Interviewer: The target is single-stranded DNA-binding protein from Clostridium: MNKVLLVGNLTRDPEINYSKDKGVPYTKCTLAVDNKITKITHFIPFVIFDKSAEALCEYAKKGSKIGITGYIKTNSFSRNDSTIYSTDIIAETFEFINYSKKSVTTKESEKLEIVSNDAIPF

The starting design is a 63-residue minibinder: SNYAYFSREQLRQVLNQPESMAFMDQKEREFFADDAKALGDPELYNRLKAAVEYYKKLAEEEQ

Predicted structure:
């Protein structure tokens, strides 16, 4: 079994890319994953492909809390006289996770005070 | 952005994970500095901006 399960917050807005060979859509992102016991946040990179990559780039943004499922893949590629090795997390699926506000701003409160021009009784 | 998505502690932790900072791009590093600015923490902001400049110089020197 080769399975990875992560829940965390995106560290940036995702940006779509396309592979050179086949034009496969992909995006590389980093997930901020908290360990509640150690109190350490791990910043873990992953790659997602195809329609899932397009969906992530369209609907997610910096700070979005997501869960991913995927697997670990080893990779290599050649440069002239050397081989570069990497170990990557490949996300197969993602889902949005509900979250509380983490902001210290008051803009949402001000927005609520000026929101409606209709039948507010006061 | 007018929101902080990460806490002061998380921002300090990313500064202490050079393996994570090194594979991020400059735009991603700038987003951490934006959170320190939204938190009103000028010392943490300056540390994050210094990290952005450090990796920017490294990329330029490898050219």
């Amino acid at each position: 079994m080769n399975k990875v399960l992560l829940v965390g917050n995106l560290t940036r807005d995702p940006e779509i890319n396309y592979s050179k060979d086949k034009g496969v859509p992909y995006t590389k992102c980093t997930l901020a994953v908290d360990n509640k016991i150690t109190k350490i946040t791990h910043f873990i990179p992953f790659v997602i492909f195809d329609k899932s990559a397009e969906a992530l780039c369209e609907y997610a943004k910096k700070g979005s809390k997501i869960g991913i499922t995927g697997y670990i893949k080893t990779n290599s590629f050649s440069r002239n006289d050397s081989t570069i090795y990497s170990t990557d997390i490949i996300a197969e699926t993602f889902e949005f996770i509900n979250y509380s506000k983490k902001s210290v701003t008051t803009k949402e409160s001000e927005k609520l005070e000026i929101v409606s021009n209709d039948a507010i009784p006061f | 952005s007018n929101y902080a998505y990460f806490s002061r502690e998380q921002l300090r932790q990313v500064l202490n994970q050079p393996e994570s900072m090194a594979f991020m791009d400059q735009k991603e590093r700038e987003f951490f500095a934006d959170d320190a600015k939204a938190l009103g923490d000028p010392e943490l902001y300056n540390r994050l901006k210094a990290a952005v400049e450090y990796y920017k110089k490294l990329a330029e020197e490898e050219q």

Where does it sit?

Designer: On a face made mostly of strands. Several binder side chains gather around the target's Phe43, and others hydrogen-bond to the backbone between its Lys39 and Phe43. The binder's third helix meets a more polar patch, the target's Thr11, Arg12, Glu15 and Lys62. All structures and effects on binding here are computed, not measured.

Interviewer: Would Gln13Pro + Phe23Val help or hurt the interaction?

Designer: Hurt, by prediction. Binder Gln13 hydrogen-bonds to the backbone of target Lys39 and Thr41, while binder Phe23 rests on target Pro45. The variant has no reliable placement. Proline cannot make those bonds and may disturb the first helix, though the shorter valine could also contribute.

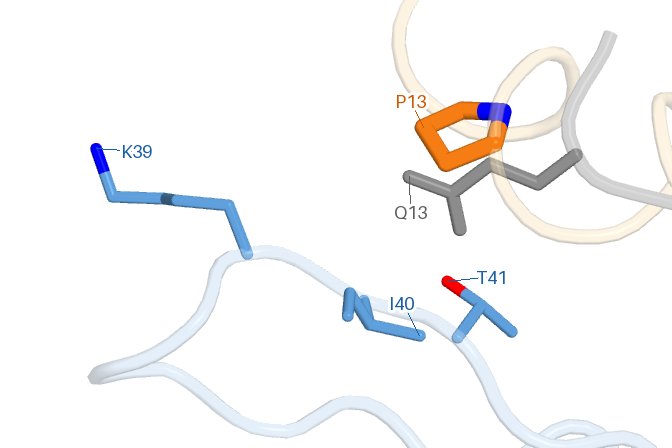
Gln13Pro laid onto the earlier pose, with the old side chain gray, the new one orange, and target Lys39, Ile40 and Thr41 blue. These views use one predicted model apiece and draw its polar contacts as dashes; the text follows the consensus of the predictions, so the two can differ.

Interviewer: Does Phe6Gly + Asp35Glu damage the interface?

Designer: Yes, predicted binding suffers. Binder Phe6 covers target Asn9, Thr11 and Ala32, and binder Asp35 forms a salt bridge with target Lys62. The new contacts are uncertain, but glycine removes the ring, and glutamate carries the same charge farther out.

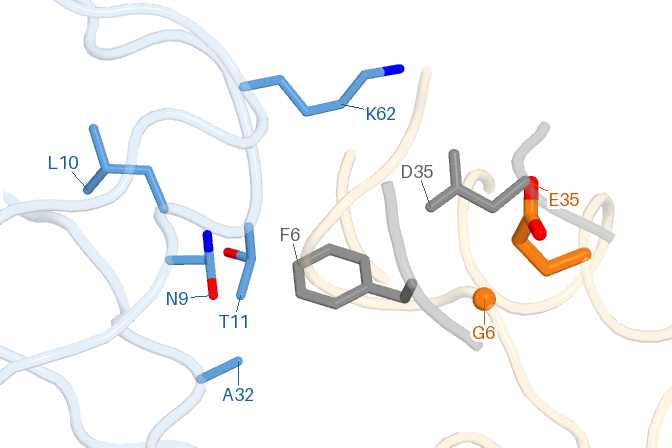
Phe6Gly + Asp35Glu beside target Asn9, Thr11, Ala32 and Lys62.

Interviewer: Is Asn2Asp + Glu28Trp bad news for binding?

Designer: Yes, it is expected to weaken. Binder Asn2 has no steady partner, whereas binder Glu28 hydrogen-bonds to target Thr11 and Thr30, beside Arg12. No convincing pose emerges, perhaps because a bulky ring suits that polar spot poorly.

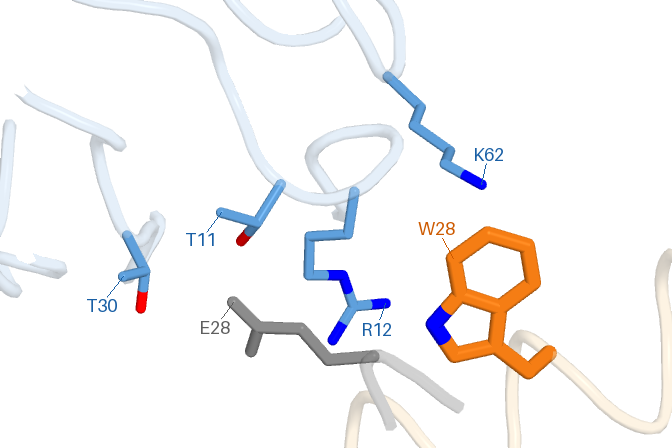
Glu28Trp laid onto the earlier pose, near target Thr11, Arg12 and Thr30.

Interviewer: Should Glu28Lys + Leu39Asp bind worse than the parent sequence, our best so far?

Designer: Yes, it is predicted to. Lysine would replace the binder's hydrogen-bonding acid with a positive charge near target Arg12, although the variant's placement is unresolved. Binder Leu39 makes no lasting contact, but aspartate there might unsettle the third helix.

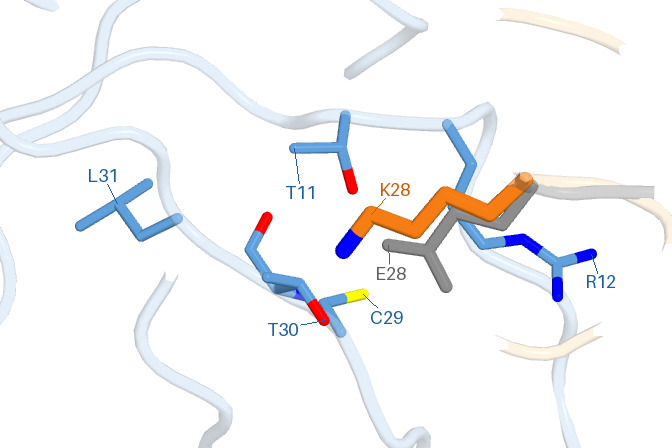
Glu28Lys laid onto the earlier pose, near target Thr11, Arg12 and Thr30.

Interviewer: Does Tyr3Asp + Val14Gly help or hurt?

Designer: It hurts modelled binding. Binder Tyr3 lies against target Ser103, and binder Val14 against target Phe43. With no dependable pose, I can only infer that losing the ring and the valine costs packing, and that glycine may loosen the first helix.

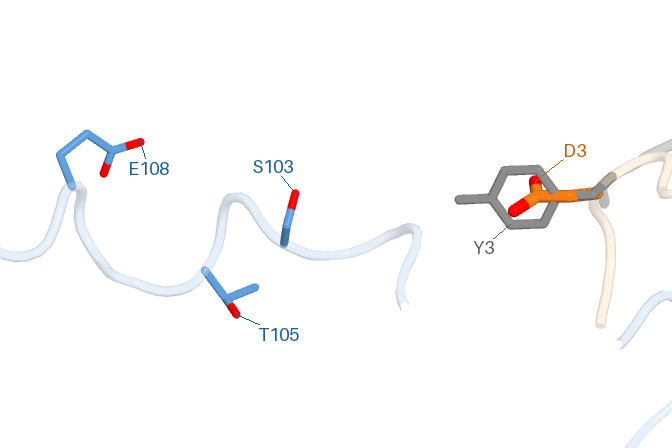
Tyr3Asp with target Ser103, Thr105 and Glu108.

Interviewer: Can you tell me whether Phe6Lys + Val14Trp damages the interface?

Designer: Yes, binding is expected to suffer. Lysine puts a charge where the binder's ring covers target Thr11 and Ala32, and tryptophan may crowd target Phe43 where valine fits. Both are guesses, since this design cannot be placed with confidence.

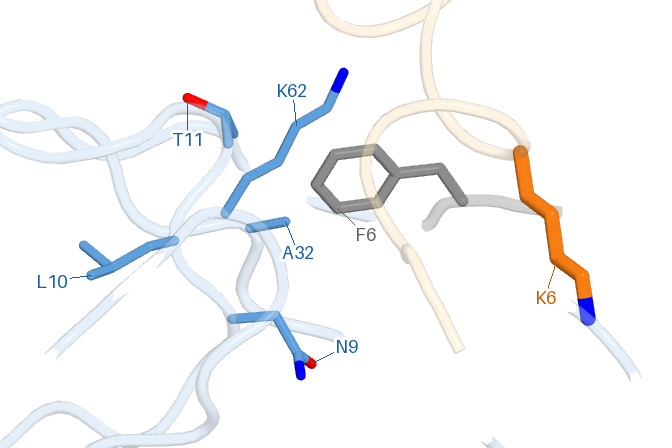
Phe6Lys with target Asn9, Thr11 and Ala32.

Interviewer: Frankly, is Phe31Ser + Glu62Gln bad news?

Designer: No, good news: predicted binding rises sharply. Binder Phe31 leans on target Arg12 and Lys62, with a backbone hydrogen bond to the lysine. Serine keeps that bond and adds others to target Lys62 and the Thr11 backbone, so a small hydroxyl may suit this polar patch better than a ring. Binder Gln62 only grazes target Arg79 and Asn80, where the glutamate has no steady contact.

Elsewhere, binder Gln10 gains a hydrogen bond to target Thr41 and binder Lys27 settles against target Arg12, while binder Gln17 loses its packing against target Phe43. Serine looks the likelier cause, but the swaps come together, and both enter the parent sequence.

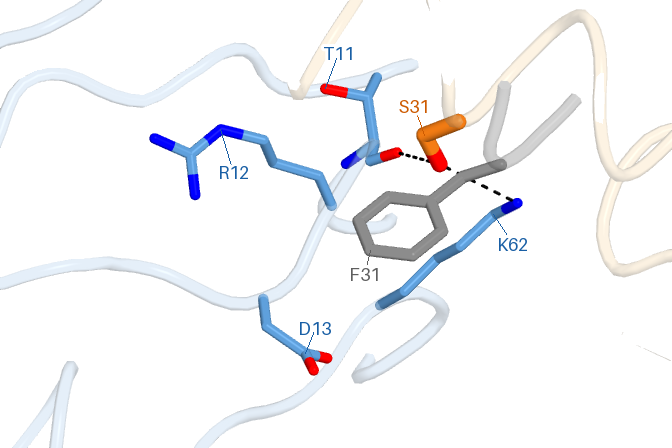
Phe31Ser with target Thr11, Arg12 and Lys62.

Interviewer: Should Gln13Arg + Phe23Tyr bind worse than this new parent?

Designer: Yes, far worse in the prediction. Arginine may be too long to reproduce the glutamine's bonds to the target's Lys39 and Thr41 backbone, and tyrosine adds a hydroxyl to the ring on target Pro45. There is no trustworthy pose to separate those possibilities.

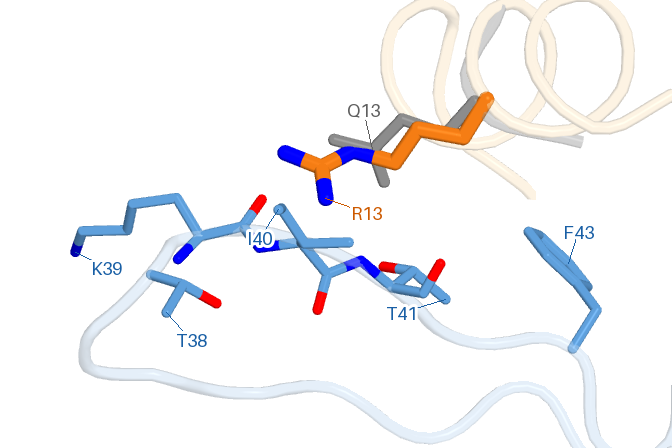
Gln13Arg laid onto the earlier pose, near target Lys39, Ile40 and Thr41.

Interviewer: Would Phe23Pro + Phe32Pro help or hurt?

Designer: Hurt, with a large computed loss and no settled pose. The binder gives up one ring on target Pro45 and another on target Thr11 and Phe43. Proline also lacks the backbone NH that helices use, so the second and third helices may distort.

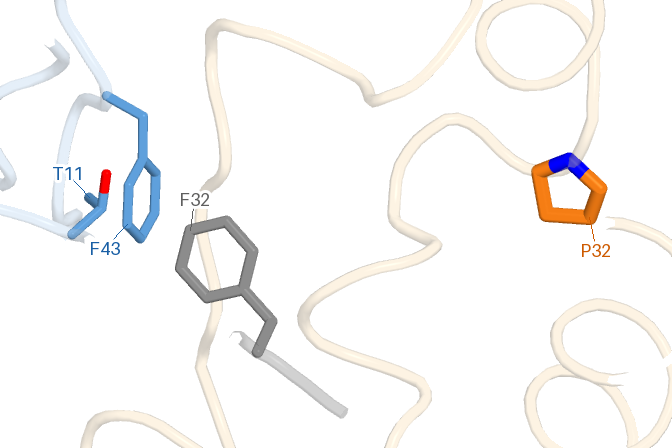
Phe32Pro laid onto the earlier pose, near target Thr11 and Phe43.

Interviewer: Does Tyr5Trp + Gln17Leu damage the interface?

Designer: Yes, predicted binding suffers greatly. Tryptophan lies against target Lys62 and Gly63, as tyrosine does. But binder Gln17 hydrogen-bonds to the backbone of target Thr41 and Phe43, and leucine merely brushes that threonine. The binder shifts, and its Ser20 loses a bond to the target's Phe43 backbone. Leaving that strand short of polar partners plausibly explains the drop.

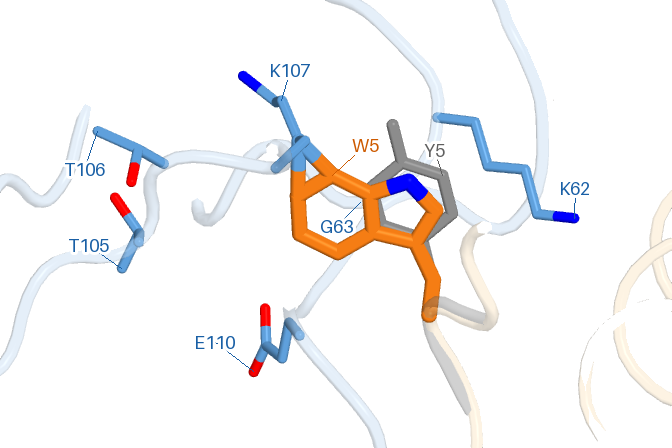
Tyr5Trp near target Lys62 and Gly63, with the old binder laid onto the new pose.

Interviewer: Is Val14Glu + Asp35Gln bad news?

Designer: Yes, modelled binding falls steeply. The swaps would put an acid against the target's hydrophobic Phe43 and remove the charge that pairs with its Lys62. Either could matter, and the new arrangement is uncertain.

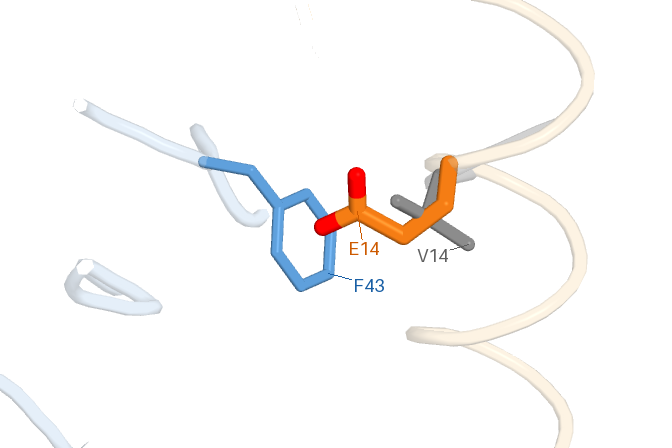
Val14Glu laid onto the earlier pose, beside target Phe43.

Interviewer: In deciding what to keep, should we expect Tyr5Trp + Ser20Ala to bind worse than the parent sequence?

Designer: No, it is predicted to bind far better, and both swaps carry forward. Tryptophan again keeps the contacts with target Lys62 and Gly63. Alanine gives up serine's hydrogen bond to the target's Phe43 backbone but still nestles against that residue, and it generally favors a helix.

The pose shifts, and binder Gln17 regains its packing on target Phe43. Yet binder Asp25 nears the like-charged target Glu15, binder Lys27 leaves target Arg12, and binder Glu28 and Ser31 lose bonds to target Thr30 and Thr11, respectively. The contacts alone don't explain the gain. Since Tyr5Trp appears in both a large loss and a large gain, the accompanying swap evidently matters.

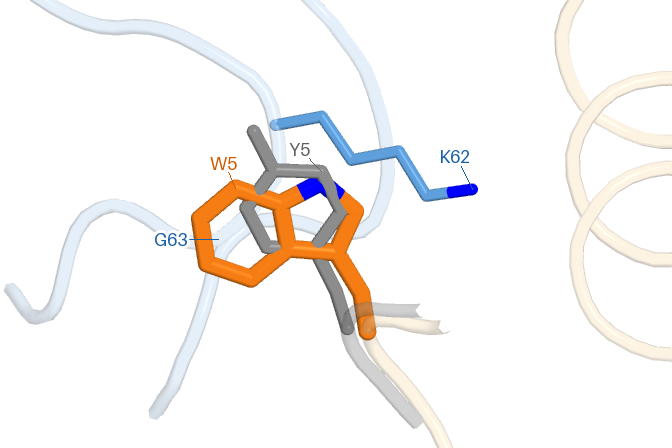
Tyr5Trp with target Lys62 and Gly63.

Interviewer: Would Gln13Ser + Lys27Ala help or hurt?

Designer: Hurt badly, according to the prediction. Serine seems too short for the glutamine's bonds to the target's Lys39 and Thr41 backbone, and only skims that strand. Alanine removes the binder's salt bridge to target Glu15 and makes no steady contact in its place.

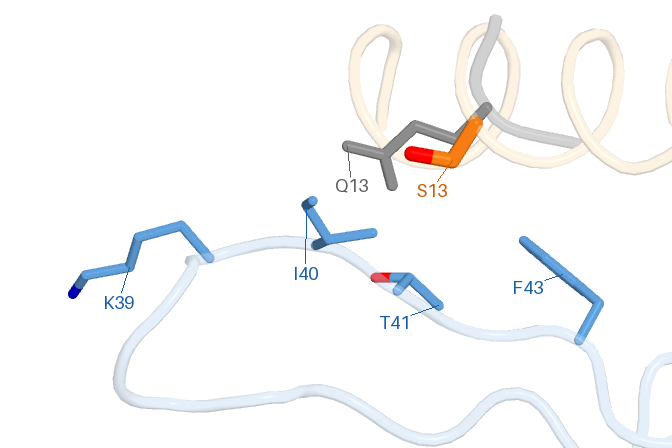
Gln13Ser with target Lys39, Ile40, Thr41 and Phe43.

Interviewer: Would you say Phe23Asp + Asp25Val damages the interface?

Designer: Yes, computed binding suffers severely. In the parent sequence, Phe23 spreads across target Lys28, Pro45 and Val47, and binder Asp25 pairs with target Arg12. The variant finds no clear pose. A charge on a largely hydrophobic patch and a lost salt bridge probably outweigh any relief of repulsion from target Glu15.

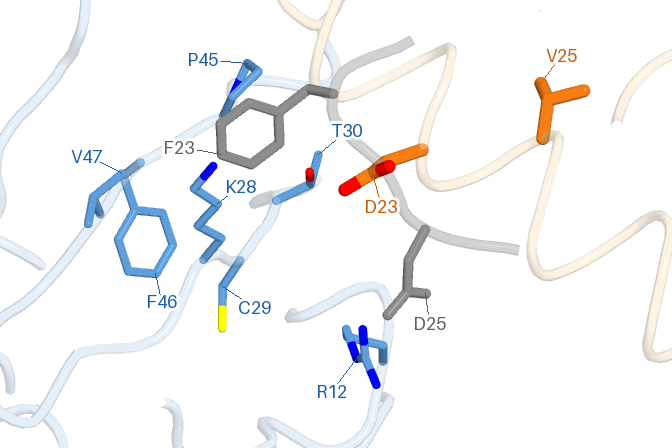
Phe23Asp + Asp25Val laid onto the earlier pose, near target Arg12, Lys28, Pro45 and Val47.

Interviewer: Is Trp5Tyr + Glu28Asp bad news for binding?

Designer: Yes, it is predicted to weaken. Tyrosine trades contact with target Lys62 for packing and a hydrogen bond at target Asn9. Aspartate keeps the bond to target Thr11, though not the packing, and adds a bond to target Thr30 and a salt bridge to target Arg12. Binder Lys27 and Ser31 gain contacts too.

Meanwhile, binder Gln10 loses its bond to target Asp34 and its packing on target Thr41, and binder Gln17 no longer rests on target Phe43. Gains on one side may come at the other's expense.

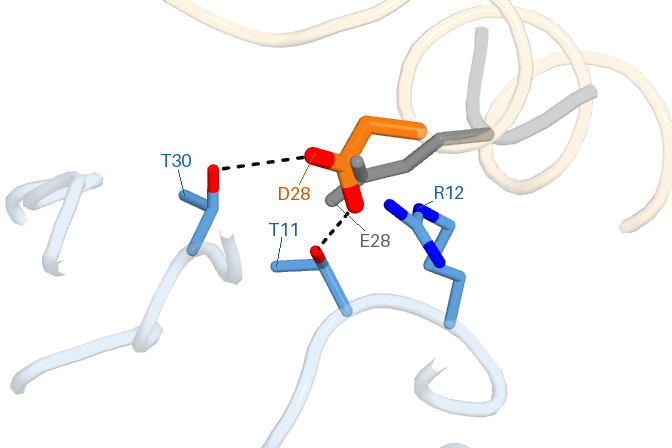
Glu28Asp with target Thr11, Arg12 and Thr30.

Interviewer: Should Gln17Ser + Glu28Tyr bind worse than the parent sequence?

Designer: Yes, the prediction is much worse. Serine may fall short of the target's Thr41 and Phe43 backbone, which glutamine reaches, while tyrosine puts a large neutral ring where the acid meets target Thr11 and Arg12. The pose is too doubtful to confirm either idea.

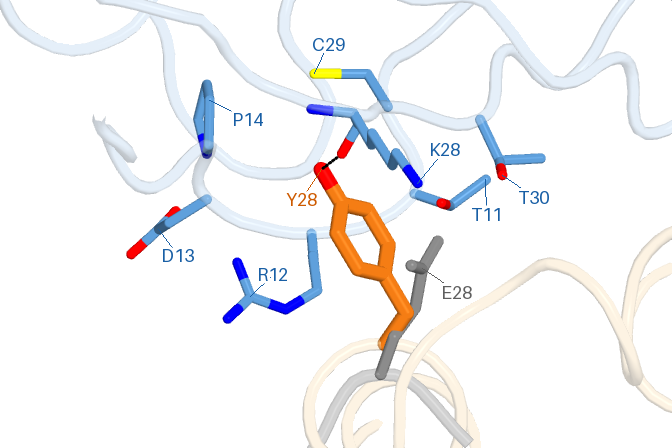
Glu28Tyr with target Thr11, Arg12 and Thr30.

Interviewer: Would Phe6Tyr + Ala20Leu help or hurt?

Designer: Hurt, by a wide predicted margin. Binder Phe6 fits against target Thr11, Ala32 and Lys62, and binder Ala20 against target Phe43. Both replacements are larger, so crowding is plausible, though no reliable pose shows it.

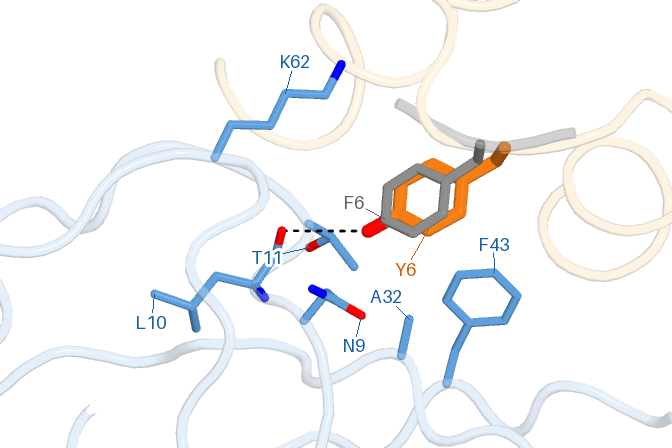
Phe6Tyr with target Thr11, Ala32, Phe43 and Lys62.

Interviewer: Which design ranks highest overall?

Designer: The one carrying Tyr5Trp + Ser20Ala + Phe31Ser + Glu62Gln. It has a confidently modelled interface and is predicted to bind far better than the start.

Its sequence is: SNYAWFSREQLRQVLNQPEAMAFMDQKERESFADDAKALGDPELYNRLKAAVEYYKKLAEEQQ

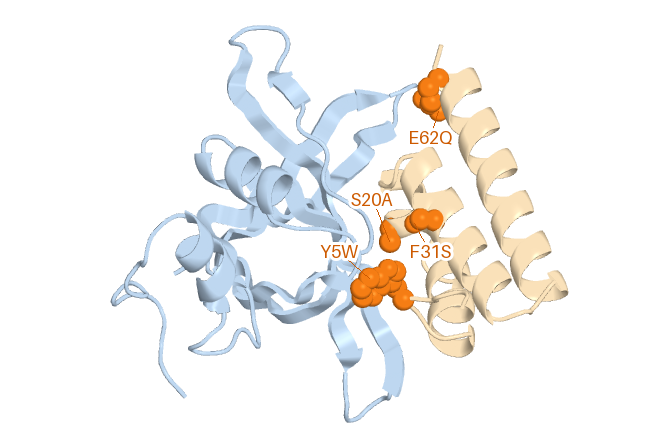
The whole final complex, with the target pale blue, the binder pale orange and the side chains that differ from the start as orange spheres.

Interviewer: What does this target want from a binder?

Designer: Every design pairs two swaps, so preferences at single positions are inferences. The predictions favor glutamines at binder positions 10, 13 and 17, long and polar enough to hydrogen-bond to target Asp34 and the strand from Lys39 to Phe43. They favor nonpolar cover for target Phe43 from binder Val14, Ala20 and Phe32, flanked by binder rings: Phe23 on target Pro45, and Trp5 and Phe6 near target Lys62.

At the polar patch, they favor a small serine at binder position 31 and glutamate at 28, with binder Asp25, Lys27 and Asp35 pairing with target Arg12, Glu15 and Lys62, respectively. They disfavor charges on the hydrophobic contacts, shorter side chains at binder positions 13 and 17, extra bulk at 14, 20 and 28, a positive charge at 28, and proline or glycine in the contacting helices.